Side-chain substitutions in a nanobody directed at a GrpB family protein

The target is a GrpB family protein from Streptomycetaceae.

Target sequence: MADLDEPIHVVAPDPAWGDQGRTLVHDISAALRGLPVDVAHIGSTAVPGLEAKPVIDVQVGCPAGRIEVAVARIERLGFEWLGEAGVPGRQYLRRRSGLPANVHVVGRQGRLWADNLLFRDYLITHPDAVARYAAAKREAARRAPTLLAYSDLKAQIVAEIMGAARGAADGGRAS

Starting nanobody (VHH), numbered sequentially rather than by an antibody scheme: DVQLQASGGGSVQAGGSLRLSCVASQNLFSISDMGWYRQVPGSQRERVALIFGSLKRYAGSVEGRFTISRDNAKNSIYLQMNNLKPEDSAVYYCRASRGGFYWGQGTQVTVSS

Backbone model:
């Protein structure tokens, strides 16, 4: 667990994150050509106007039988495979040379895939949730200089936002 | 639920070898990744080696000396530890992932100079 930890800092929103995310999605999609995968820019850098760690997160939705091959191809882009890194069912890769990035390889159309998109999409359409999340991130970063403690301090606001996002999706279907 | 049984620890002089074993209660194909971790009293548990299919990863301090492997027929993973050093002394744990994380009981490795 200690080898997963790293220093963090939260910075003002950078309009370049959108283009950086699209570029990384393109590069990963090219490396995975021929595999039946979905690739998406996720996390705070995918939400315009949200302050974040300046690290691009990309999610790959992959059939279970193809995950090992997908991980190996992503490693050839200079990413380091770190196992599930505390999230069962997600293979985690990290690159800190050049543009800092994380890649999350998860089950195609699975719960993790859907949840990360729902979280992103909810924040994109709910500026009040963005403001609450940004405030919580500033406080967490002030209290915790490293990734694991920072992530723990954010867990409650992340759960609250996910709950609101799921509620909005279910209410729309019920109406 | 995954039950893990780790074994093979013991005492050895520096430069020696040990082989750790970890037997899982379930078929390894139903388990995502597995690994070996170690802990010295007062410190955090440190990742030593991971295996997922043919993918393997080692801590830098053990690379070239330790080899992780699996035997699907025996539902087991192994850690071959060669050229052991006193700083490798620790309690070694195996871990499996299947909808959650499951830990074996530790096995003590002691390396004397």
């Amino acid at each position: 667990m200690a080898d997963l930890d790293e220093p963090i800092h939260v910075v003002a929103p950078d309009p370049a994150w959108g283009d950086q995310g699209r570029t990384l999605v393109h590069d990963i999609s090219a490396a995975l050509r021929g595999l039946p995968v979905d690739v998406a820019h996720i996390g705070s850098t995918a939400v315009p106007g949200l302050e974040a760690k300046p690290v691009i997160d990309v999610q790959v939705g992959c059939p279970a039988g193809r995950i090992e091959v997908a991980v190996a191809r992503i490693e050839r882009l200079g990413f380091e495979w770190l196992g599930e890194a505390g999230v069962p069912g997600r293979q985690y890769l990290r690159r800190r040379s050049g543009l800092p990035a994380n890649v999350h390889v998860v089950g195609r159309q699975g719960r993790l895939w859907a949840d990360n998109l729902l979280f992103r999409d909810y924040l994109i359409t709910h500026p009040d949730a963005v403001a609450r999340y940004a405030a919580a991130k500033r406080e967490a970063a002030r209290r915790a200089p490293t990734l694991l403690a920072y992530s723990d301090l954010k867990a409650q606001i992340v759960a609250e936002i996910m709950g609101a996002a799921r509620g909005a999706a279910d209410g729309g279907r019920a109406s | 639920d995954v039950q893990l049984q780790a074994s093979g620890g013991g005492s050895v002089q520096a430069g020696g070898s040990l082989r750790l074993s970890c037997v899982a209660s379930q078929n390894l194909f139903s388990i995502s990744d597995m690994g070996w971790y170690r802990q010295v009293p007062g410190s955090q548990r440190e990742r030593v080696a991971l295996i997922f299919g043919s993918l393997k990863r080692y801590a830098g301090s053990v690379e070239g000396r330790f080899t992780i492997s699996r035997d699907n027929a025996k539902n087991s993973i192994y850690l071959q530890m060669n050229n052991l050093k006193p700083e490798d002394s620790a309690v070694y744990y195996c871990r499996a992932s299947r909808g959650g994380f499951y830990w074996g009981q530790g096995t003590q490795v002691t390396v004397s100079s």

All structures and effects on binding described here are computed predictions, and none has been measured.

(1) The first mutant carries p.Phe101Leu in CDR3 and is a poorer predicted binder than the starting design, which serves as the baseline. The binder's Phe101 rests against target Glu84 and Gly86, whereas the mutant cannot be placed reliably on the target. Leucine is also hydrophobic, so the broad, flat ring may be what suits this target loop.

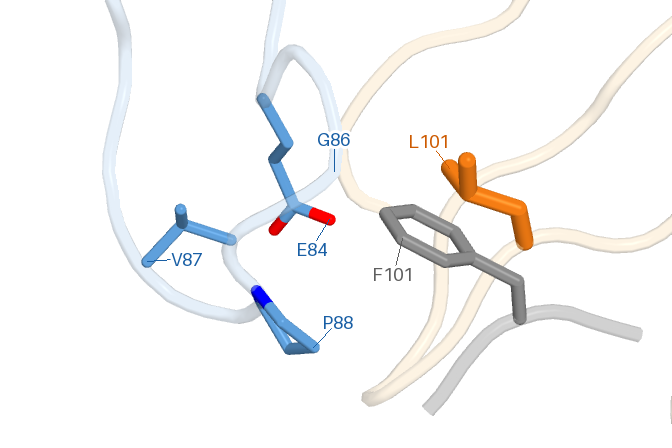
The site of p.Phe101Leu, with the old side chain in gray, the new one in orange, and target Glu84, Gly86, Val87 and Pro88 in blue. The close-ups each come from a single predicted structure, whose polar contacts are dashed; some don't hold up in repeat predictions, and the text doesn't count them.

(2) The paired CDR2 substitutions p.Gly53Leu and p.Ser54Leu are predicted to impair binding. In the baseline, Gly53 only grazes target Glu68, while Ser54 hydrogen-bonds to it through both backbone and side chain. The mutant has no dependable pose. Added bulk and loss of the hydroxyl are plausible causes, but the two substitutions cannot be judged separately.

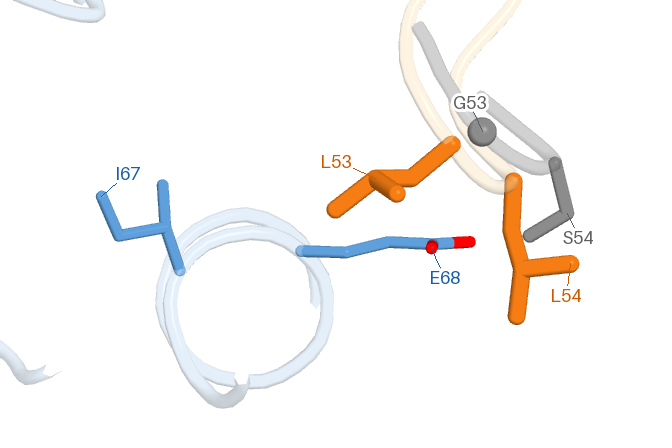
Substitutions p.Gly53Leu and p.Ser54Leu, overlaid beside target Ile67 and Glu68.

(3) In CDR3, p.Ser97Asn is expected to hurt. Ser97 hydrogen-bonds to target Glu84, and with asparagine the binding arrangement becomes uncertain. An amide can also donate hydrogen bonds, which suggests that size or geometry matters here as well as polarity.

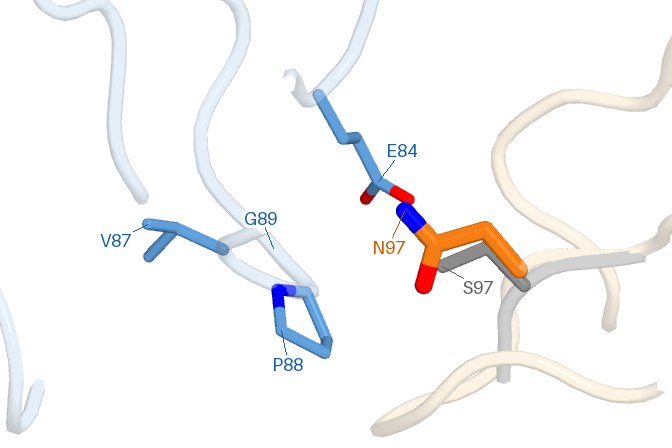
An overlay of p.Ser97Asn near target Glu84, Val87, Pro88 and Gly89.

(4) The CDR2 substitution p.Phe52Ile is predicted to be harmful. The ring of Phe52 lies against target Ile67, Glu68, Trp81 and Gln91, spanning helix and strand residues. No trustworthy pose emerges with isoleucine, whose smaller, branched side chain probably cannot cover the same surface.

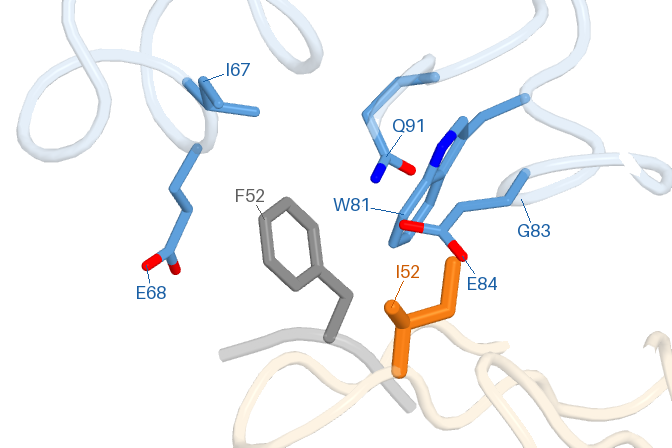
Substitution p.Phe52Ile among target Ile67, Glu68, Trp81 and Gln91.

(5) Removing a CDR2 side chain through p.Leu55Gly gives a poorer predicted binder. Leu55 fits against Glu68, Val71 and Ala72 of the target helix and the neighbouring Trp81. The mutant's position is unresolved, perhaps because glycine both leaves this patch uncovered and loosens the loop.

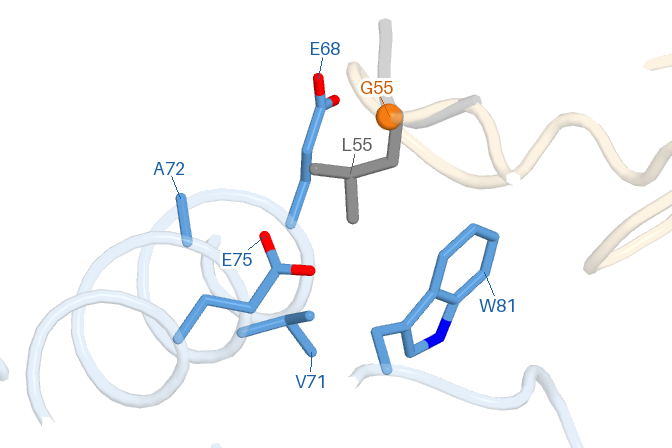
An overlay of p.Leu55Gly facing target Glu68, Val71, Ala72 and Trp81.

(6) Introducing a positive charge with p.Ser97Lys is predicted to impair binding. Lysine could in principle replace the serine's hydrogen bond to target Glu84 with a salt bridge, but the model finds no reliable complex. As with asparagine, the side chain may be too large for the site.

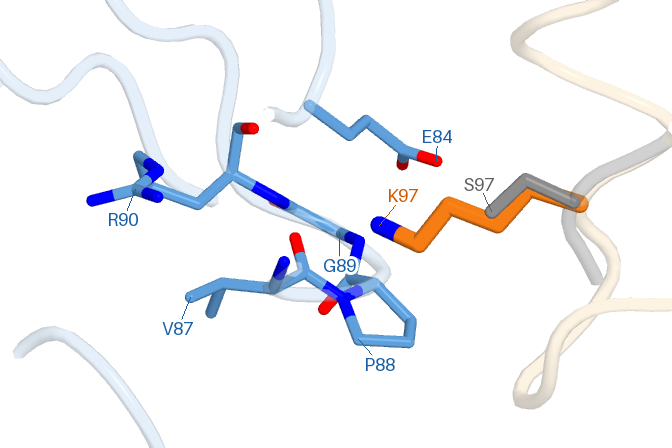
Substitution p.Ser97Lys, overlaid near target Glu84, Pro88 and Arg90.

(7) In CDR1, p.Ser32Arg is predicted to improve binding greatly. Ser32 hydrogen-bonds to target Glu84 and Gln91, whereas Arg32 forms a salt bridge with Glu68. Elsewhere, binder Arg95 gains a salt bridge to target Glu84, and binder Arg47 a hydrogen bond to the backbone of target Ala2. The binder's Asp33 loses its bond to the Glu84 backbone, and its Arg57 parts from target Glu80. A long cationic side chain plausibly suits this acidic surface, although the rearranged contacts may contribute. This mutant becomes the baseline.

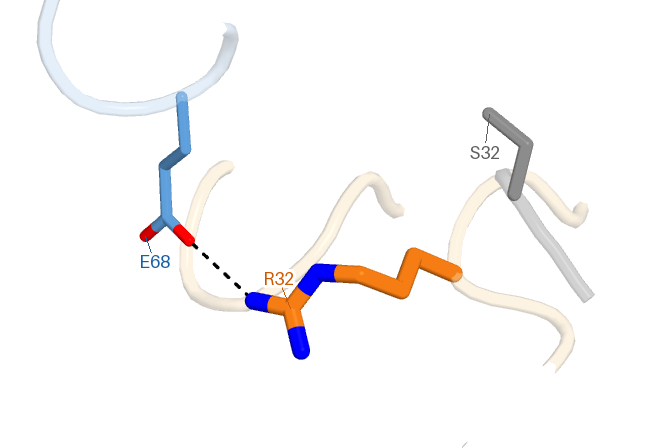
An overlay of p.Ser32Arg beside target Glu68.

(8) On the Arg32 background, p.Ser97His is expected to hurt substantially. Ser97 still hydrogen-bonds to target Glu84 in the baseline, but the histidine mutant has no well-defined placement. Amide, amine and imidazole side chains all fare poorly here, consistent with limited room.

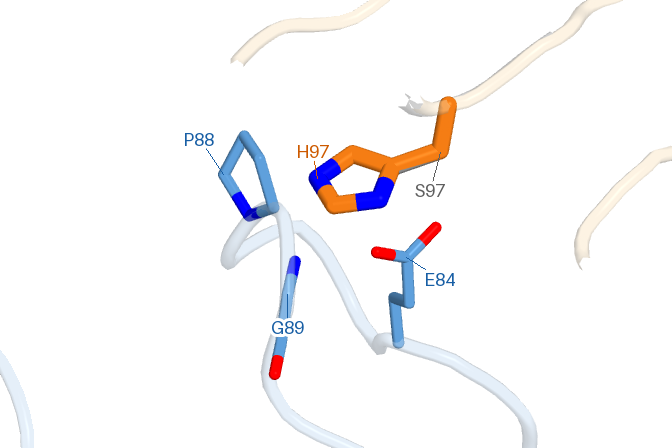
Substitution p.Ser97His, overlaid near target Glu84, Pro88 and Gly89.

(9) Repeated on this baseline, p.Phe101Leu yields a much poorer predicted binder. Phe101 now lies along target Glu84, Gly86, Val87 and Pro88, and leucine again leaves the pose uncertain. The steeper fall may reflect the ring's wider contact, or simply a baseline with more to lose.

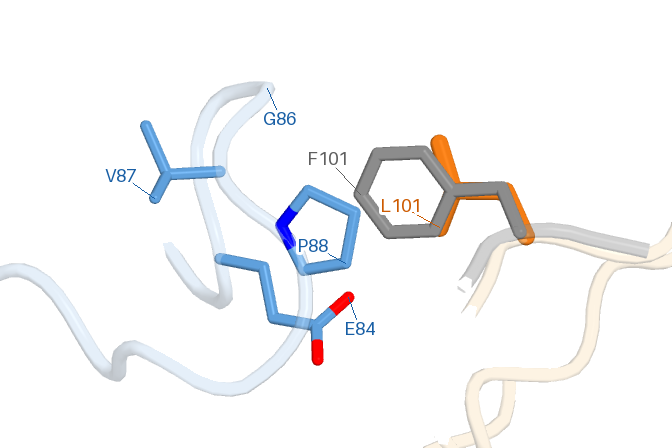
Substitution p.Phe101Leu beside target Glu84, Gly86, Val87 and Pro88.

(10) The substitution p.Leu55Val is predicted to be very harmful. Leu55 contacts target Glu68, Val71 and Trp81, while the valine mutant lacks a convincing pose. Valine remains nonpolar but is shorter and branches nearer the backbone, so this result and that for glycine both suggest a need for reach.

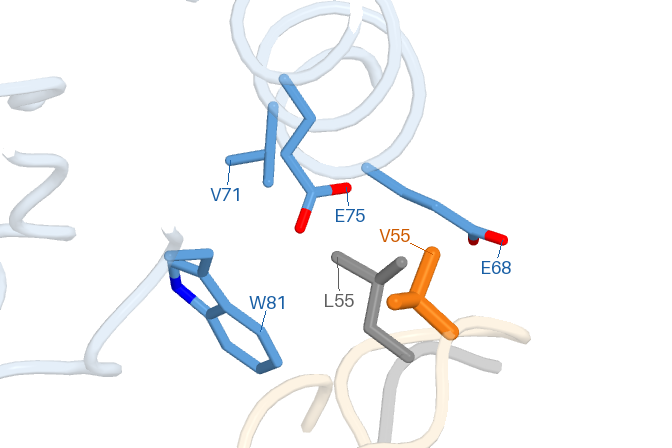
Substitution p.Leu55Val facing target Glu68, Val71, Glu75 and Trp81.

(11) Together, p.Ser97Thr and p.Phe101Ile are predicted to impair binding severely. They alter both the serine bonded to target Glu84 and the ring covering the adjoining target loop, and no reliable complex results. Both new residues branch at the beta carbon and may fit awkwardly, but this mutant alone cannot apportion the loss.

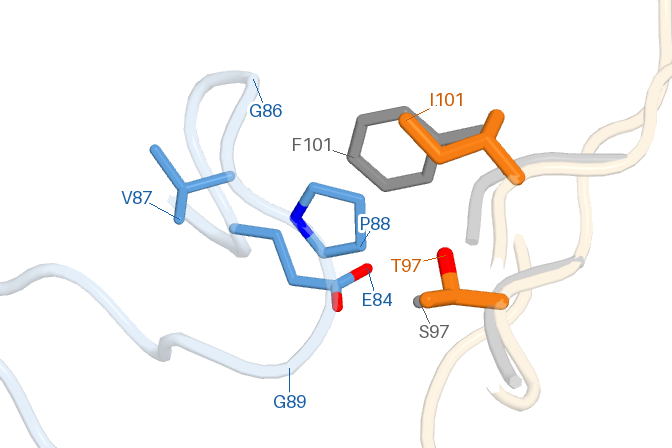
An overlay of p.Ser97Thr and p.Phe101Ile near target Glu84, Gly86 and Pro88.

(12) The CDR2 mutant combining p.Leu50Ser and p.Ser54His is a far poorer predicted binder. In the baseline, Leu50 sits against target Met1 and Trp81, and Ser54 hydrogen-bonds to Glu68. The mutant cannot be positioned with confidence. Lost nonpolar contact, crowding near Glu68 or both could be responsible.

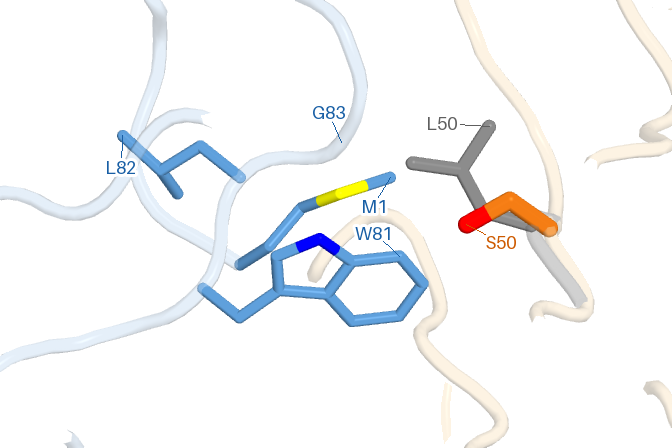
Substitution p.Leu50Ser, overlaid near target Met1, Trp81, Leu82 and Gly83.

(13) On its own, p.Phe101Ile is expected to hurt. Ile101 keeps the contact with target Pro88 but gives up those with Glu84, Gly86 and Val87, supporting the idea that a ring covers this loop better. The loss is milder than in mutant 11, implying that Thr97 adds to the harm there.

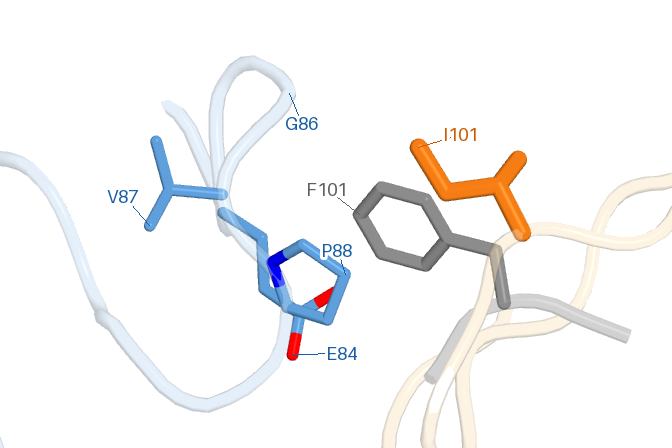
Substitution p.Phe101Ile alongside target Glu84, Gly86, Val87 and Pro88.

(14) In CDR2, p.Arg57Tyr is predicted to be harmless but to bring no gain. Arg57 forms a salt bridge with target Glu75 and leans on Trp81, whereas Tyr57 meets target Leu4, Asp5 and Leu148 in a different pose. The similar outcome therefore does not show that tyrosine can do the arginine's job. The baseline keeps Arg57.

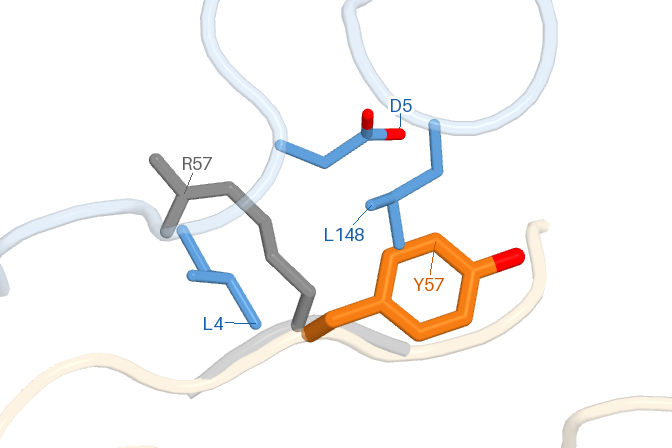
An overlay of p.Arg57Tyr with target Leu4, Asp5 and Leu148.

(15) Enlarging a CDR2 ring with p.Phe52Trp is predicted to be helpful. Trp52 retains the contacts with target Ile67, Trp81 and Gln91 and trades Glu68 for Glu84, to which it also hydrogen-bonds. The pose shifts: binder Asp33 exchanges a bond to target Gln91 for one to the Glu84 backbone, and binder Arg47 leaves target Met1 and Ala2 for a salt bridge with Asp3. The indole's larger face and NH donor probably suit this partly nonpolar, partly acidic site. The substitution joins Arg32 in the baseline.

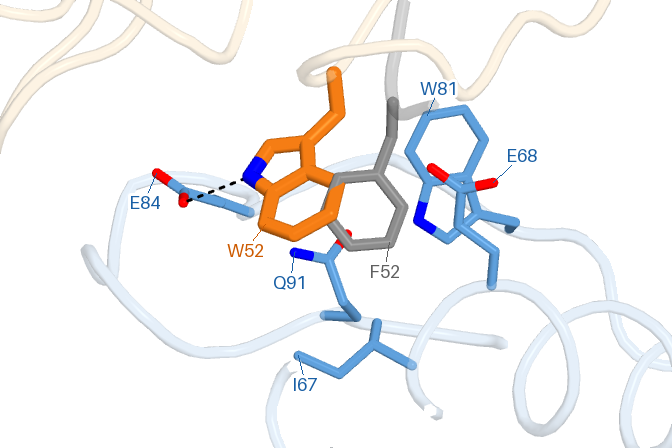
Substitution p.Phe52Trp among target Ile67, Glu68, Trp81, Glu84 and Gln91.

(16) With Trp52 present, p.Phe101Leu is once more predicted to impair binding. Phe101 here nestles against target Leu4, Ala85 and Gly86, while Leu101 only brushes Leu4 and Gly86. The preference for the ring appears to persist even as its partners change.

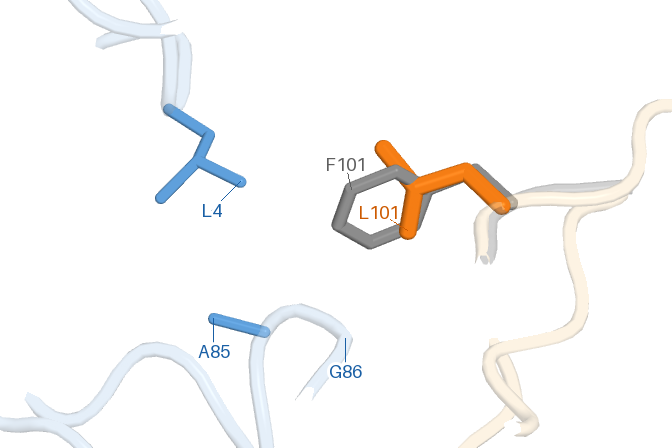
Substitution p.Phe101Leu near target Leu4, Ala85 and Gly86.

(17) The combination of p.Leu55Met and p.Arg98Ala is expected to help. Met55 touches target Glu68, Val71 and Trp81, just as leucine does. In CDR3, Arg98 has no persistent target partner, and Ala98 makes only glancing contact with target Pro88. These contacts do not explain the gain, and neither substitution can be credited alone. Both are carried forward.

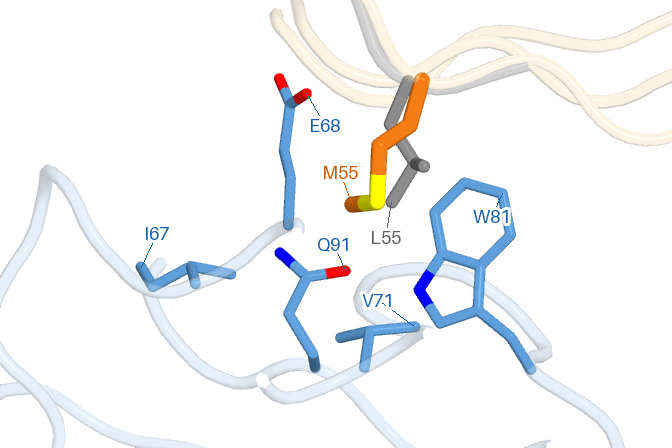
Substitution p.Leu55Met facing target Glu68, Val71 and Trp81.

The best design overall is mutant 17, which carries p.Ser32Arg, p.Phe52Trp, p.Leu55Met and p.Arg98Ala. It is a far better predicted binder than the starting nanobody, and its interface is modelled with moderate confidence.

Final sequence: DVQLQASGGGSVQAGGSLRLSCVASQNLFSIRDMGWYRQVPGSQRERVALIWGSMKRYAGSVEGRFTISRDNAKNSIYLQMNNLKPEDSAVYYCRASAGGFYWGQGTQVTVSS

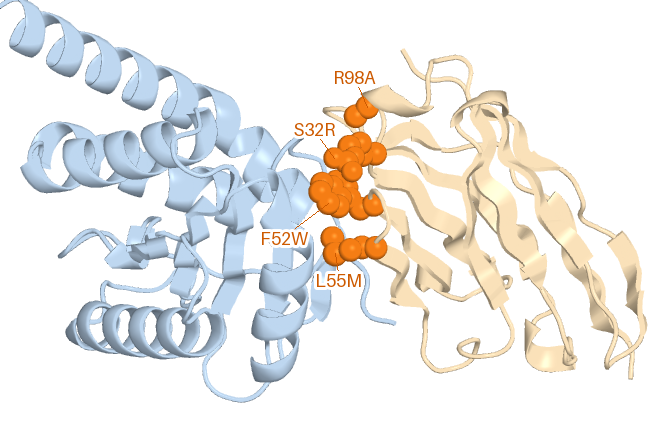
The whole final complex, with the target in pale blue, the binder in pale orange and the side chains that differ from the start as orange spheres.

The predictions favor a binder that covers the nonpolar surface around target Ile67, Val71 and Trp81 while offering partners to the surrounding glutamates. CDR2 supplies much of that cover. Position 52 prefers a large aromatic residue, with tryptophan the best of those tried, and position 55 suits a nonpolar side chain with the reach of leucine or methionine. Binder Leu50 rests on target Trp81 and Leu82, and binder Ser54 hydrogen-bonds to Glu68, although neither is tested alone.

In CDR3, the predictions favor a small serine at 97, which in the final model bonds to the backbone of target Gly86, and phenylalanine at 101 against the same loop. Arginine at 32 brings the largest predicted gain, yet its salt bridge to Glu68 is not among the final contacts, so its benefit may be partly indirect. In that model, binder Arg47 and Arg57 pair with target Glu80 and Glu75, respectively, and binder Asp33 bonds to the Glu84 backbone.

The changes to avoid, on these predictions, are aliphatic replacements for the rings at 52 and 101, shorter side chains at 55 and larger ones at 97. Positive charge appears useful only where it fits, since arginine at 32 is expected to help and lysine at 97 to hurt.